The target is a ferrous iron transporter FeoA-like domain-containing protein from Mycobacteriaceae.

Target sequence: MSASPPAAPFSLTQLKTGSSALIVGLSEDAPVEVTTRLRHLGFRAGNVVEARRRAPLRDPVMYRLLGYDMCLRANEACHVSVVAL

Starting minibinder sequence: SKSKKELVKELAKIFEERLKEELKKLSEEDRALFEELLKNLVKIYIIDLIKGNPEAIKDFKKGVRNVFDFMGKGFDPKLADRVAEEVVKRAQQ

Structure prediction before any mutation:
């Protein structure tokens, strides 16, 4: 009948440590200042992001993107929409 | 005269110098990670820091805070702001 639906996007905050995902976009309801910063860091559709390490006490997670490691808090990362690889 | 790569290295060294006591408390591995994370931020923002782009400077400072929060105990957000401001000022000299 119809083709299988494409994998549903999920929030980057749900990506398990050690896993990678393909960025498909930023949430439409994200504050402009957050999306501006995310794009500046390289969080753009088509880039692959890896969740590298979680902070033990606070919610920043270290992500790898474009050959760089960087840290996002959940209130930033939640706006990055990804699909499983 | 000074290359972008040399300036990035100089600016990243400010973090090492200003955070000497905090860095002593880290393992060798965690110190290397902390220094790499901060150097990456300088690399990403270097052109905008030189130009004095206010929104990019604000974003850079947020990034430095995120690294300090990631490293946890002993890495106070107010210290992050103060050291990041010093880096910004040096980039524009």
């Amino acid at each position: 009948m119809s083709a299988s639906p494409p994998a549903a996007p999920f929030s980057l905050t749900q990506l398990k440590t050690g896993s990678s995902a393909l960025i498909v976009g930023l949430s439409e309801d994200a504050p402009v200042e957050v999306t501006t910063r995310l794009r500046h860091l390289g969080f753009r559709a088509g880039n692959v992001v890896e969740a590298r390490r979680r902070a033990p006490l606070r919610d920043p997670v270290m992500y790898r993107l474009l050959g760089y490691d960087m840290c996002l808090r959940a209130n930033e990362a939640c706006h990055v929409s990804v699909v499983a690889l | 005269s000074k290359s972008k790569k040399e300036l990035v290295k100089e600016l990243a060294k400010i973090f090492e110098e200003r955070l000497k006591e905090e860095l002593k408390k880290l393992s060798e591995e965690d110190r290397a990670l902390f220094e790499e994370l901060l150097k990456n931020l300088v690399k990403i923002y270097i052109i905008d820091l030189i130009k004095g782009n206010p929104e990019a400077i604000k974003d850079f400072k947020k990034g430095v805070r995120n690294v300090f929060d990631f490293m946890g105990k002993g890495f106070d957000p107010k210290l992050a702001d103060r050291v990041a401001e010093e880096v910004v000022k040096r980039a524009q000299q």

All structures and outcomes here are computed predictions rather than measurements, and real binding may differ.

The first step makes two substitutions in the binder, L37F and D59E. L37, on helix 2, rests against target M62, D69, M70 and C71, while D59, on helix 3, forms a salt bridge with target R37. The variant ranks far worse, so the starting design remains the incumbent, the best so far. No reliable binding arrangement emerges. The phenyl ring may be too bulky for the leucine's site, though either change could be responsible.

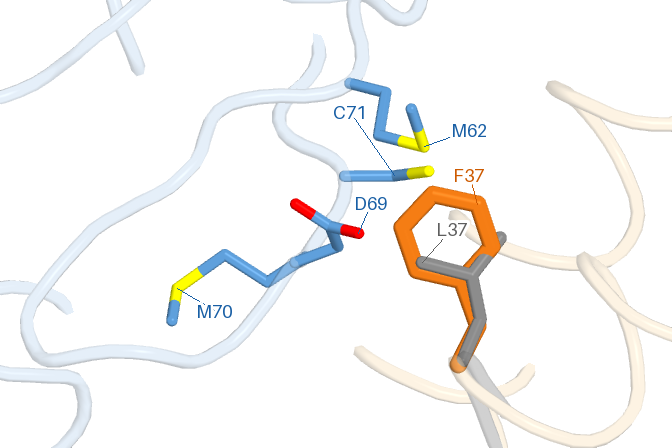
L37F overlaid on the earlier pose by target M62, D69, M70 and C71, with the old side chain gray, the new one orange and target residues blue. Here and below, any dashes link polar atoms that lie close in one sampled model; only those that persist from model to model count as bonds in the text.

Next come E36W and K62Y. Binder E36 has no lasting contact with the target, and K62 lies against target R37. This pair also ranks far lower and cannot be placed with confidence. Two large aromatics may suit these polar surroundings poorly, but their effects are not separable.

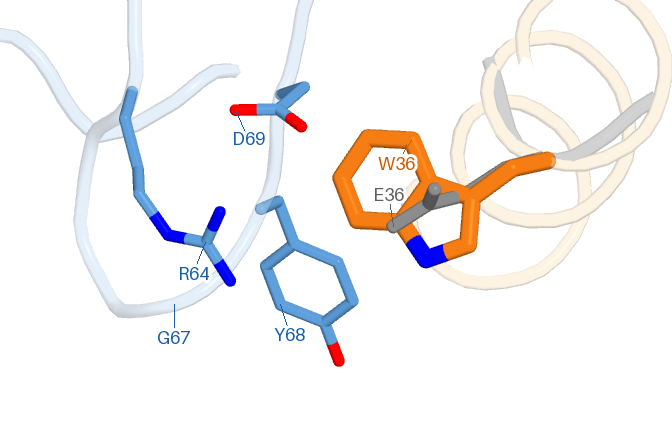
E36W overlaid on the earlier pose, near target R64, G67, Y68 and D69.

K62D alone reverses the charge of the lysine beside target R37. It ranks worse. The aspartate forms a salt bridge with that arginine, and binder D69 gains contact with target R73. Both look favorable, so the contacts do not explain the result.

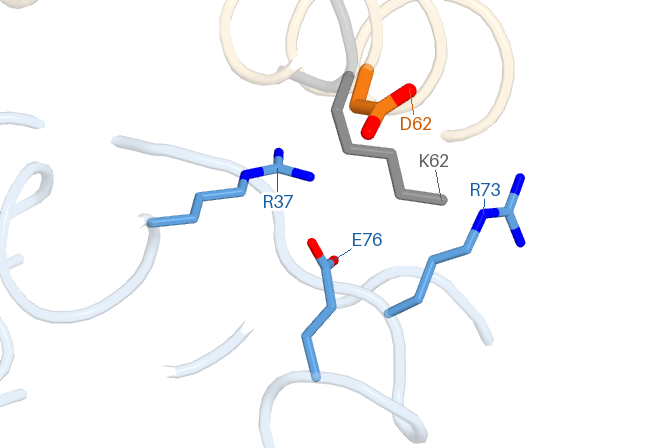
K62D with target R37, R73 and E76.

Y45N replaces a helix 2 tyrosine that lies against target H40 and L41. The design ranks far below the incumbent, and its position on the target becomes uncertain. A small polar amide probably cannot replace the broad packing surface of the ring.

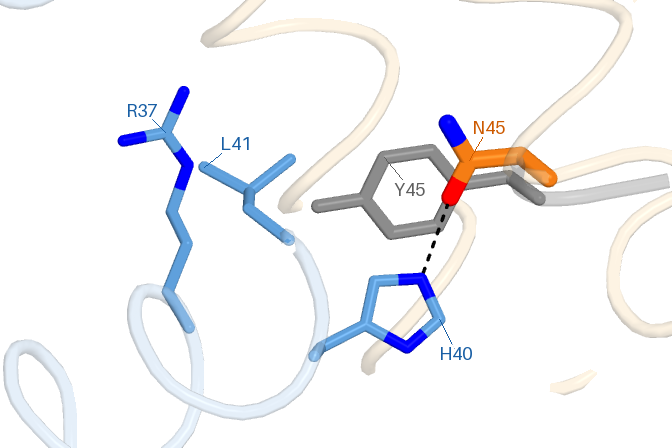
Y45N with target R37, H40 and L41.

N40I changes an asparagine that touches target Y68 and hydrogen bonds to the backbone of target D69. The result ranks lower. The binder docks differently, with the isoleucine against target R53 and M62. Its side chain cannot hydrogen bond, which suggests that the asparagine's bond helps align helix 2.

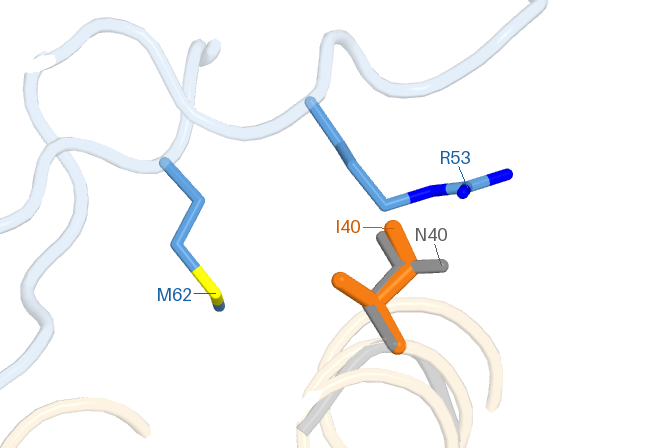
N40I by target R53 and M62, with the old binder overlaid on the new pose.

The same asparagine changes in N40R, together with R65W at a position without a stable target contact. Again the variant ranks worse. In an altered pose, the new arginine reaches target P60 and C71 and pairs with target E76, but also approaches the positive target R73. The tryptophan finds no steady partner. Losing the asparagine may again have let the binder shift.

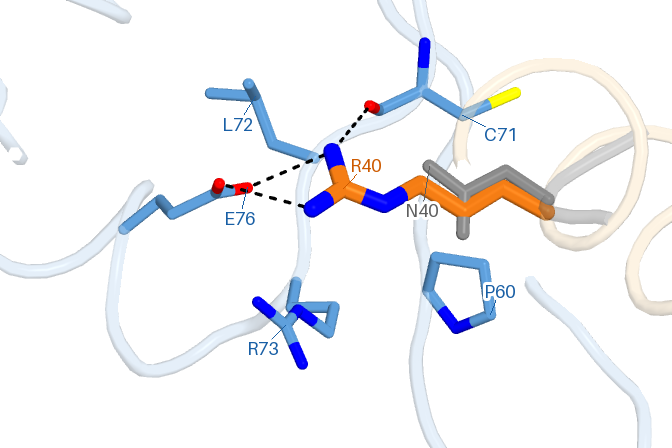
N40R by target P60, C71, L72, R73 and E76, with the old binder overlaid on the new pose.

The following step combines E36R and D69S. Binder E36 has no regular partner, whereas binder D69 touches target P60 and forms a salt bridge with target R73. The pair ranks better and becomes the incumbent. Binder R36 makes a salt bridge to target D69, and the serine stays against target P60 while hydrogen bonding to R73. The bridge from binder D59 to target R37 is lost. The new charge pair plausibly drives the gain, although the serine may contribute.

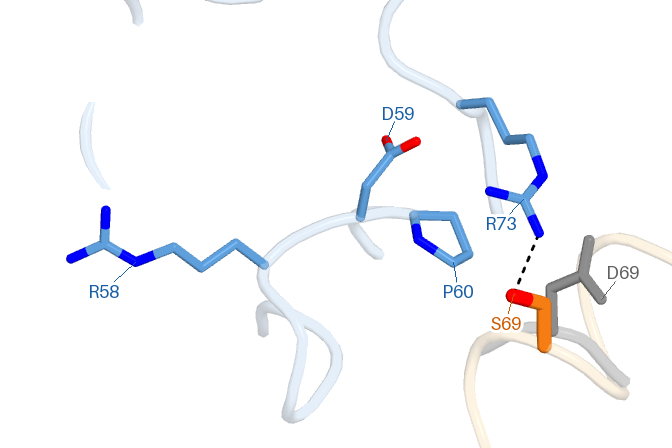
D69S with target R58, D59, P60 and R73.

D30E and D48E each lengthen an acidic side chain by one carbon. Binder D30 pairs with target R53, and D48 only grazes target H40. This design ranks lower than the new incumbent. Binder E30 loses the salt bridge, while E48 remains marginal, so the pairing at position 30 may depend on length as well as charge.

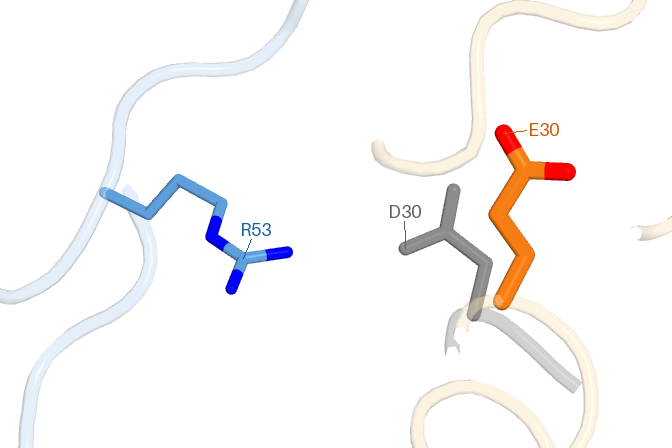
D30E with target R53.

G63R is then tried with S69D, which restores the original aspartate. Binder G63 scarcely reaches target R37, and S69 contacts target P60 and R73. The combination ranks higher, and both substitutions are kept. Binder R63 lies against target L41 and forms a salt bridge with target E76, while the aspartate again pairs with target R73. Nearby packing shifts, with binder L41 gaining target M70 and binder Y45 losing target H40, among other changes. Two complementary charge pairs probably outweigh the losses, but neither can take sole credit.

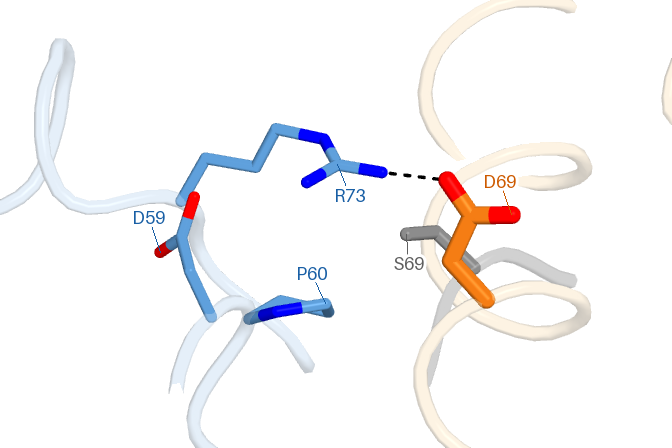
S69D with target D59, P60 and R73.

I44K and D59N follow. Binder I44 sits against target L41 and Y68, and D59 is here modelled in a salt bridge with target R37, close to the negative target E76. The variant ranks far worse, with no dependable pose. Placing a charged lysine against a hydrophobic patch is one likely cost, and removing the salt bridge may be another.

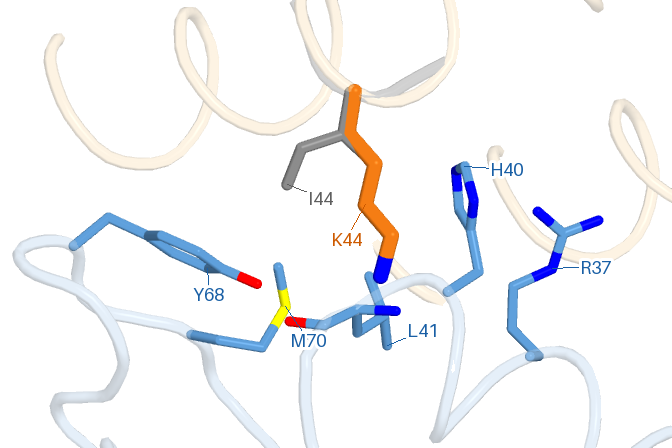
I44K overlaid on the earlier pose, among target R37, H40, L41, Y68 and M70.

A56Q enlarges a helix 3 alanine that just brushes target R37. It ranks lower. The glutamine engages that arginine no further, while binder L41 loses target M70 and binder I44 loses target Y68. The longer side chain may disturb the fit without adding anything of its own.

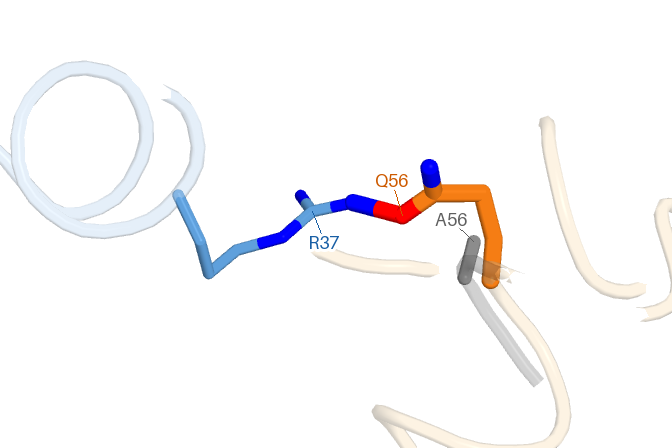
A56Q with target R37.

D48L makes a helix 2 position hydrophobic, where the aspartate has only a glancing contact with target R37. The design ranks better and takes over as incumbent. The leucine settles against target H40, which also gains packing from binder Y45 and a hydrogen bond from the backbone of binder I44. Binder N40 regains its bond to the target D69 backbone, though binder L41 leaves target M70. A nonpolar residue here seems to help seat the helix.

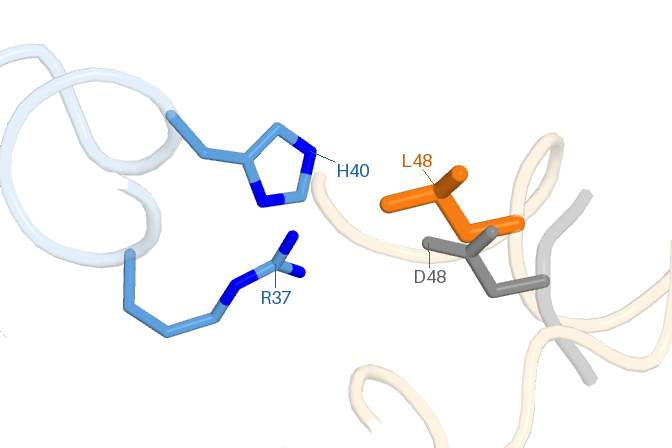
D48L with target R37 and H40.

The next step pairs L33A with the reversion L48D. These leucines cover target M62 and H40, respectively. The variant ranks worse. Both replacements make only faint contact, and the backbone bond from binder I44 to target H40 disappears. Undoing D48L probably accounts for at least part of the decline, leaving the cost of L33A uncertain.

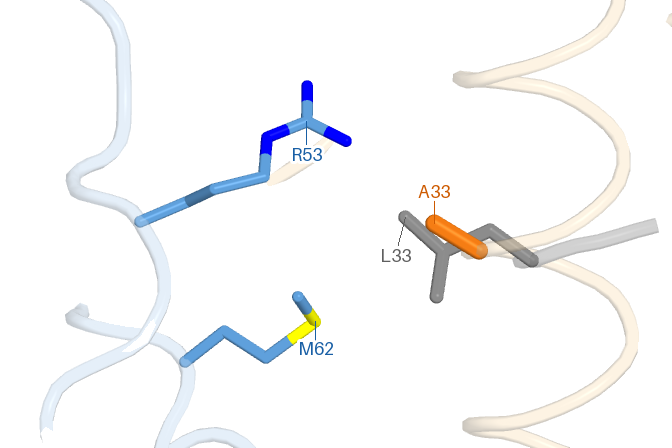
L33A with target R53 and M62.

L37H comes with G72V. Binder L37 nestles among target M62, D69, M70 and C71, and G72, in a loop, lightly touches target P56. Together they rank far lower. The histidine hydrogen bonds to the target D69 backbone but gives up target M62, and the valine has no consistent contact. Binder R36 and N40 both lose their links to target D69. A polar ring likely fits poorly among these sulfur-containing side chains, though valine could also strain the loop.

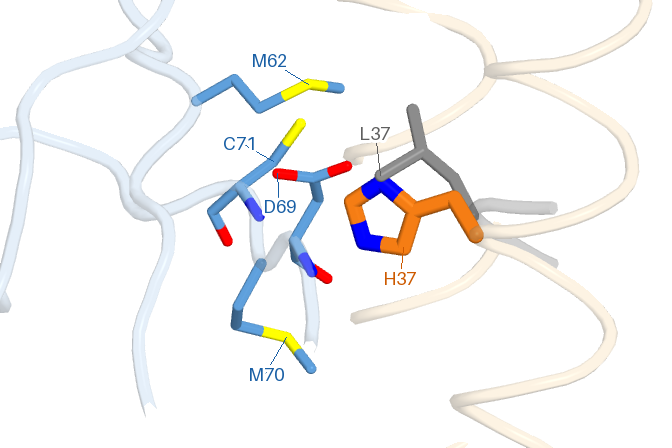
L37H with target M62, D69, M70 and C71.

D69Y puts an aromatic ring in place of the binder aspartate paired with target R73. The change ranks worse than the incumbent. The tyrosine leans on target P60, but the salt bridge is gone, as is the hydrogen bond from binder N66 to target R73. That packing apparently does not repay the lost polar interactions.

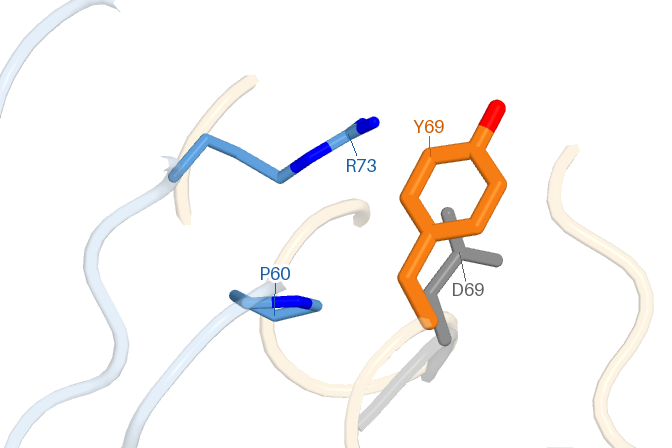
D69Y with target P60 and R73.

I44A shortens a residue whose side chain contacts target L41 and Y68 and whose backbone hydrogen bonds to target H40. This design ranks higher and is the new incumbent. Alanine keeps only the backbone bond, while binder L41 regains target M70 and binder L48 loses target H40. A smaller residue may let the helix settle differently, but the contacts offer no clear explanation.

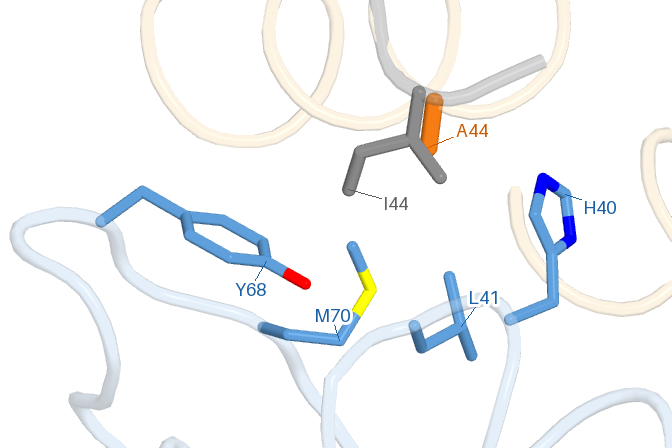
I44A with target H40, L41, Y68 and M70.

N40E and D59E introduce two glutamates. Binder N40 contacts target Y68 and the D69 backbone, while binder D59 lies against target R37, near E76. The pair ranks far worse and yields no trustworthy pose. Repulsion from target D69 or E76 is plausible, as is the cost of losing the asparagine's hydrogen bond.

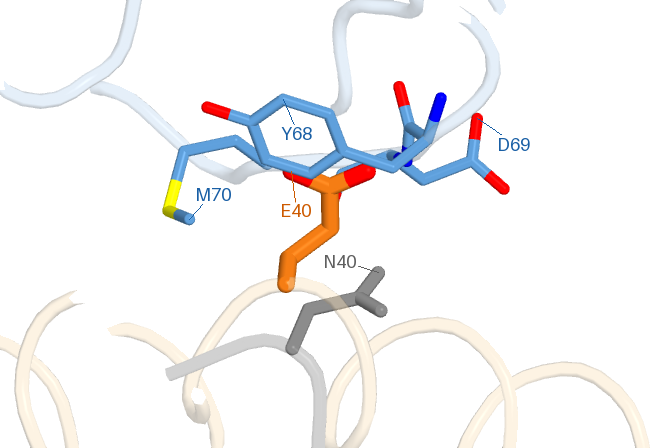
N40E overlaid on the earlier pose, by target Y68, D69 and M70.

R36Y replaces the arginine that forms a salt bridge with target D69 while sitting near the positive target R64. The variant ranks far lower. Tyrosine touches and hydrogen bonds to the same aspartate, and binder L37 loses target C71. A neutral hydrogen bond appears to be a poor substitute for the charge pair.

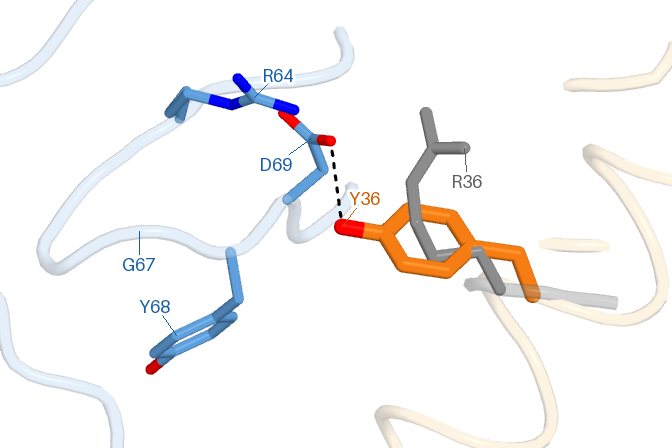
R36Y with target R64, G67, Y68 and D69.

R63P alters the helix 3 arginine that spans target L41 and E76. It ranks far worse than the incumbent. Proline contacts target R37 and L41, but the salt bridges to target E76 from binder positions 62 and 63 both vanish. Lacking a backbone amide hydrogen, proline may also distort the helix.

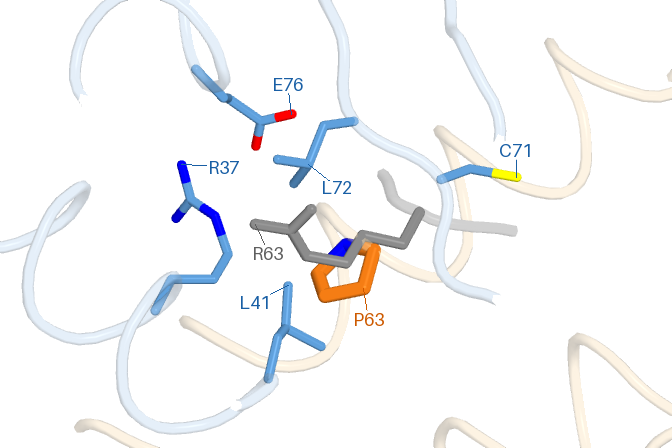
R63P with target R37, L41, C71, L72 and E76.

The best design overall is the incumbent established by I44A. It carries E36R, I44A, D48L and G63R, with position 69 back at aspartate. It ranks far better than the start, and its interface is predicted with confidence.

Final sequence: SKSKKELVKELAKIFEERLKEELKKLSEEDRALFERLLKNLVKAYIILLIKGNPEAIKDFKKRVRNVFDFMGKGFDPKLADRVAEEVVKRAQQ

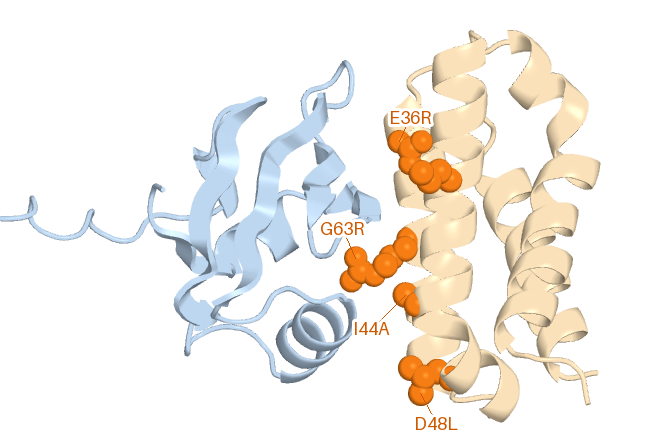
The final complex, with the target pale blue, the binder pale orange and the side chains that differ from the start as orange spheres.

Against this target, the predictions favor a binder with a well-fitted hydrophobic center. Binder L33, L37 and L41 cover the patch formed by target M62, M70 and C71. Binder F70, which was never varied, adds packing around target P60 and M62. At target H40 and L41, the preferred combination is an aromatic residue at binder position 45, alanine over isoleucine at 44, and leucine over aspartate at 48.

Around that center, the predictions favor matched polar partners: binder R36 for target D69, binder K62 and R63 for target E76, binder N66 and D69 for target R73, and probably the short binder D30 for target R53. Asparagine at binder position 40 supplies a hydrogen bond to the target backbone, and every variant that replaces it shifts or loses the pose.

The single substitutions to avoid are Y45N, R36Y and R63P above all, followed by N40I, A56Q, K62D and D69Y. Rings at binder position 37 and lysine at 44 also look unfavorable, although that evidence comes only from paired substitutions.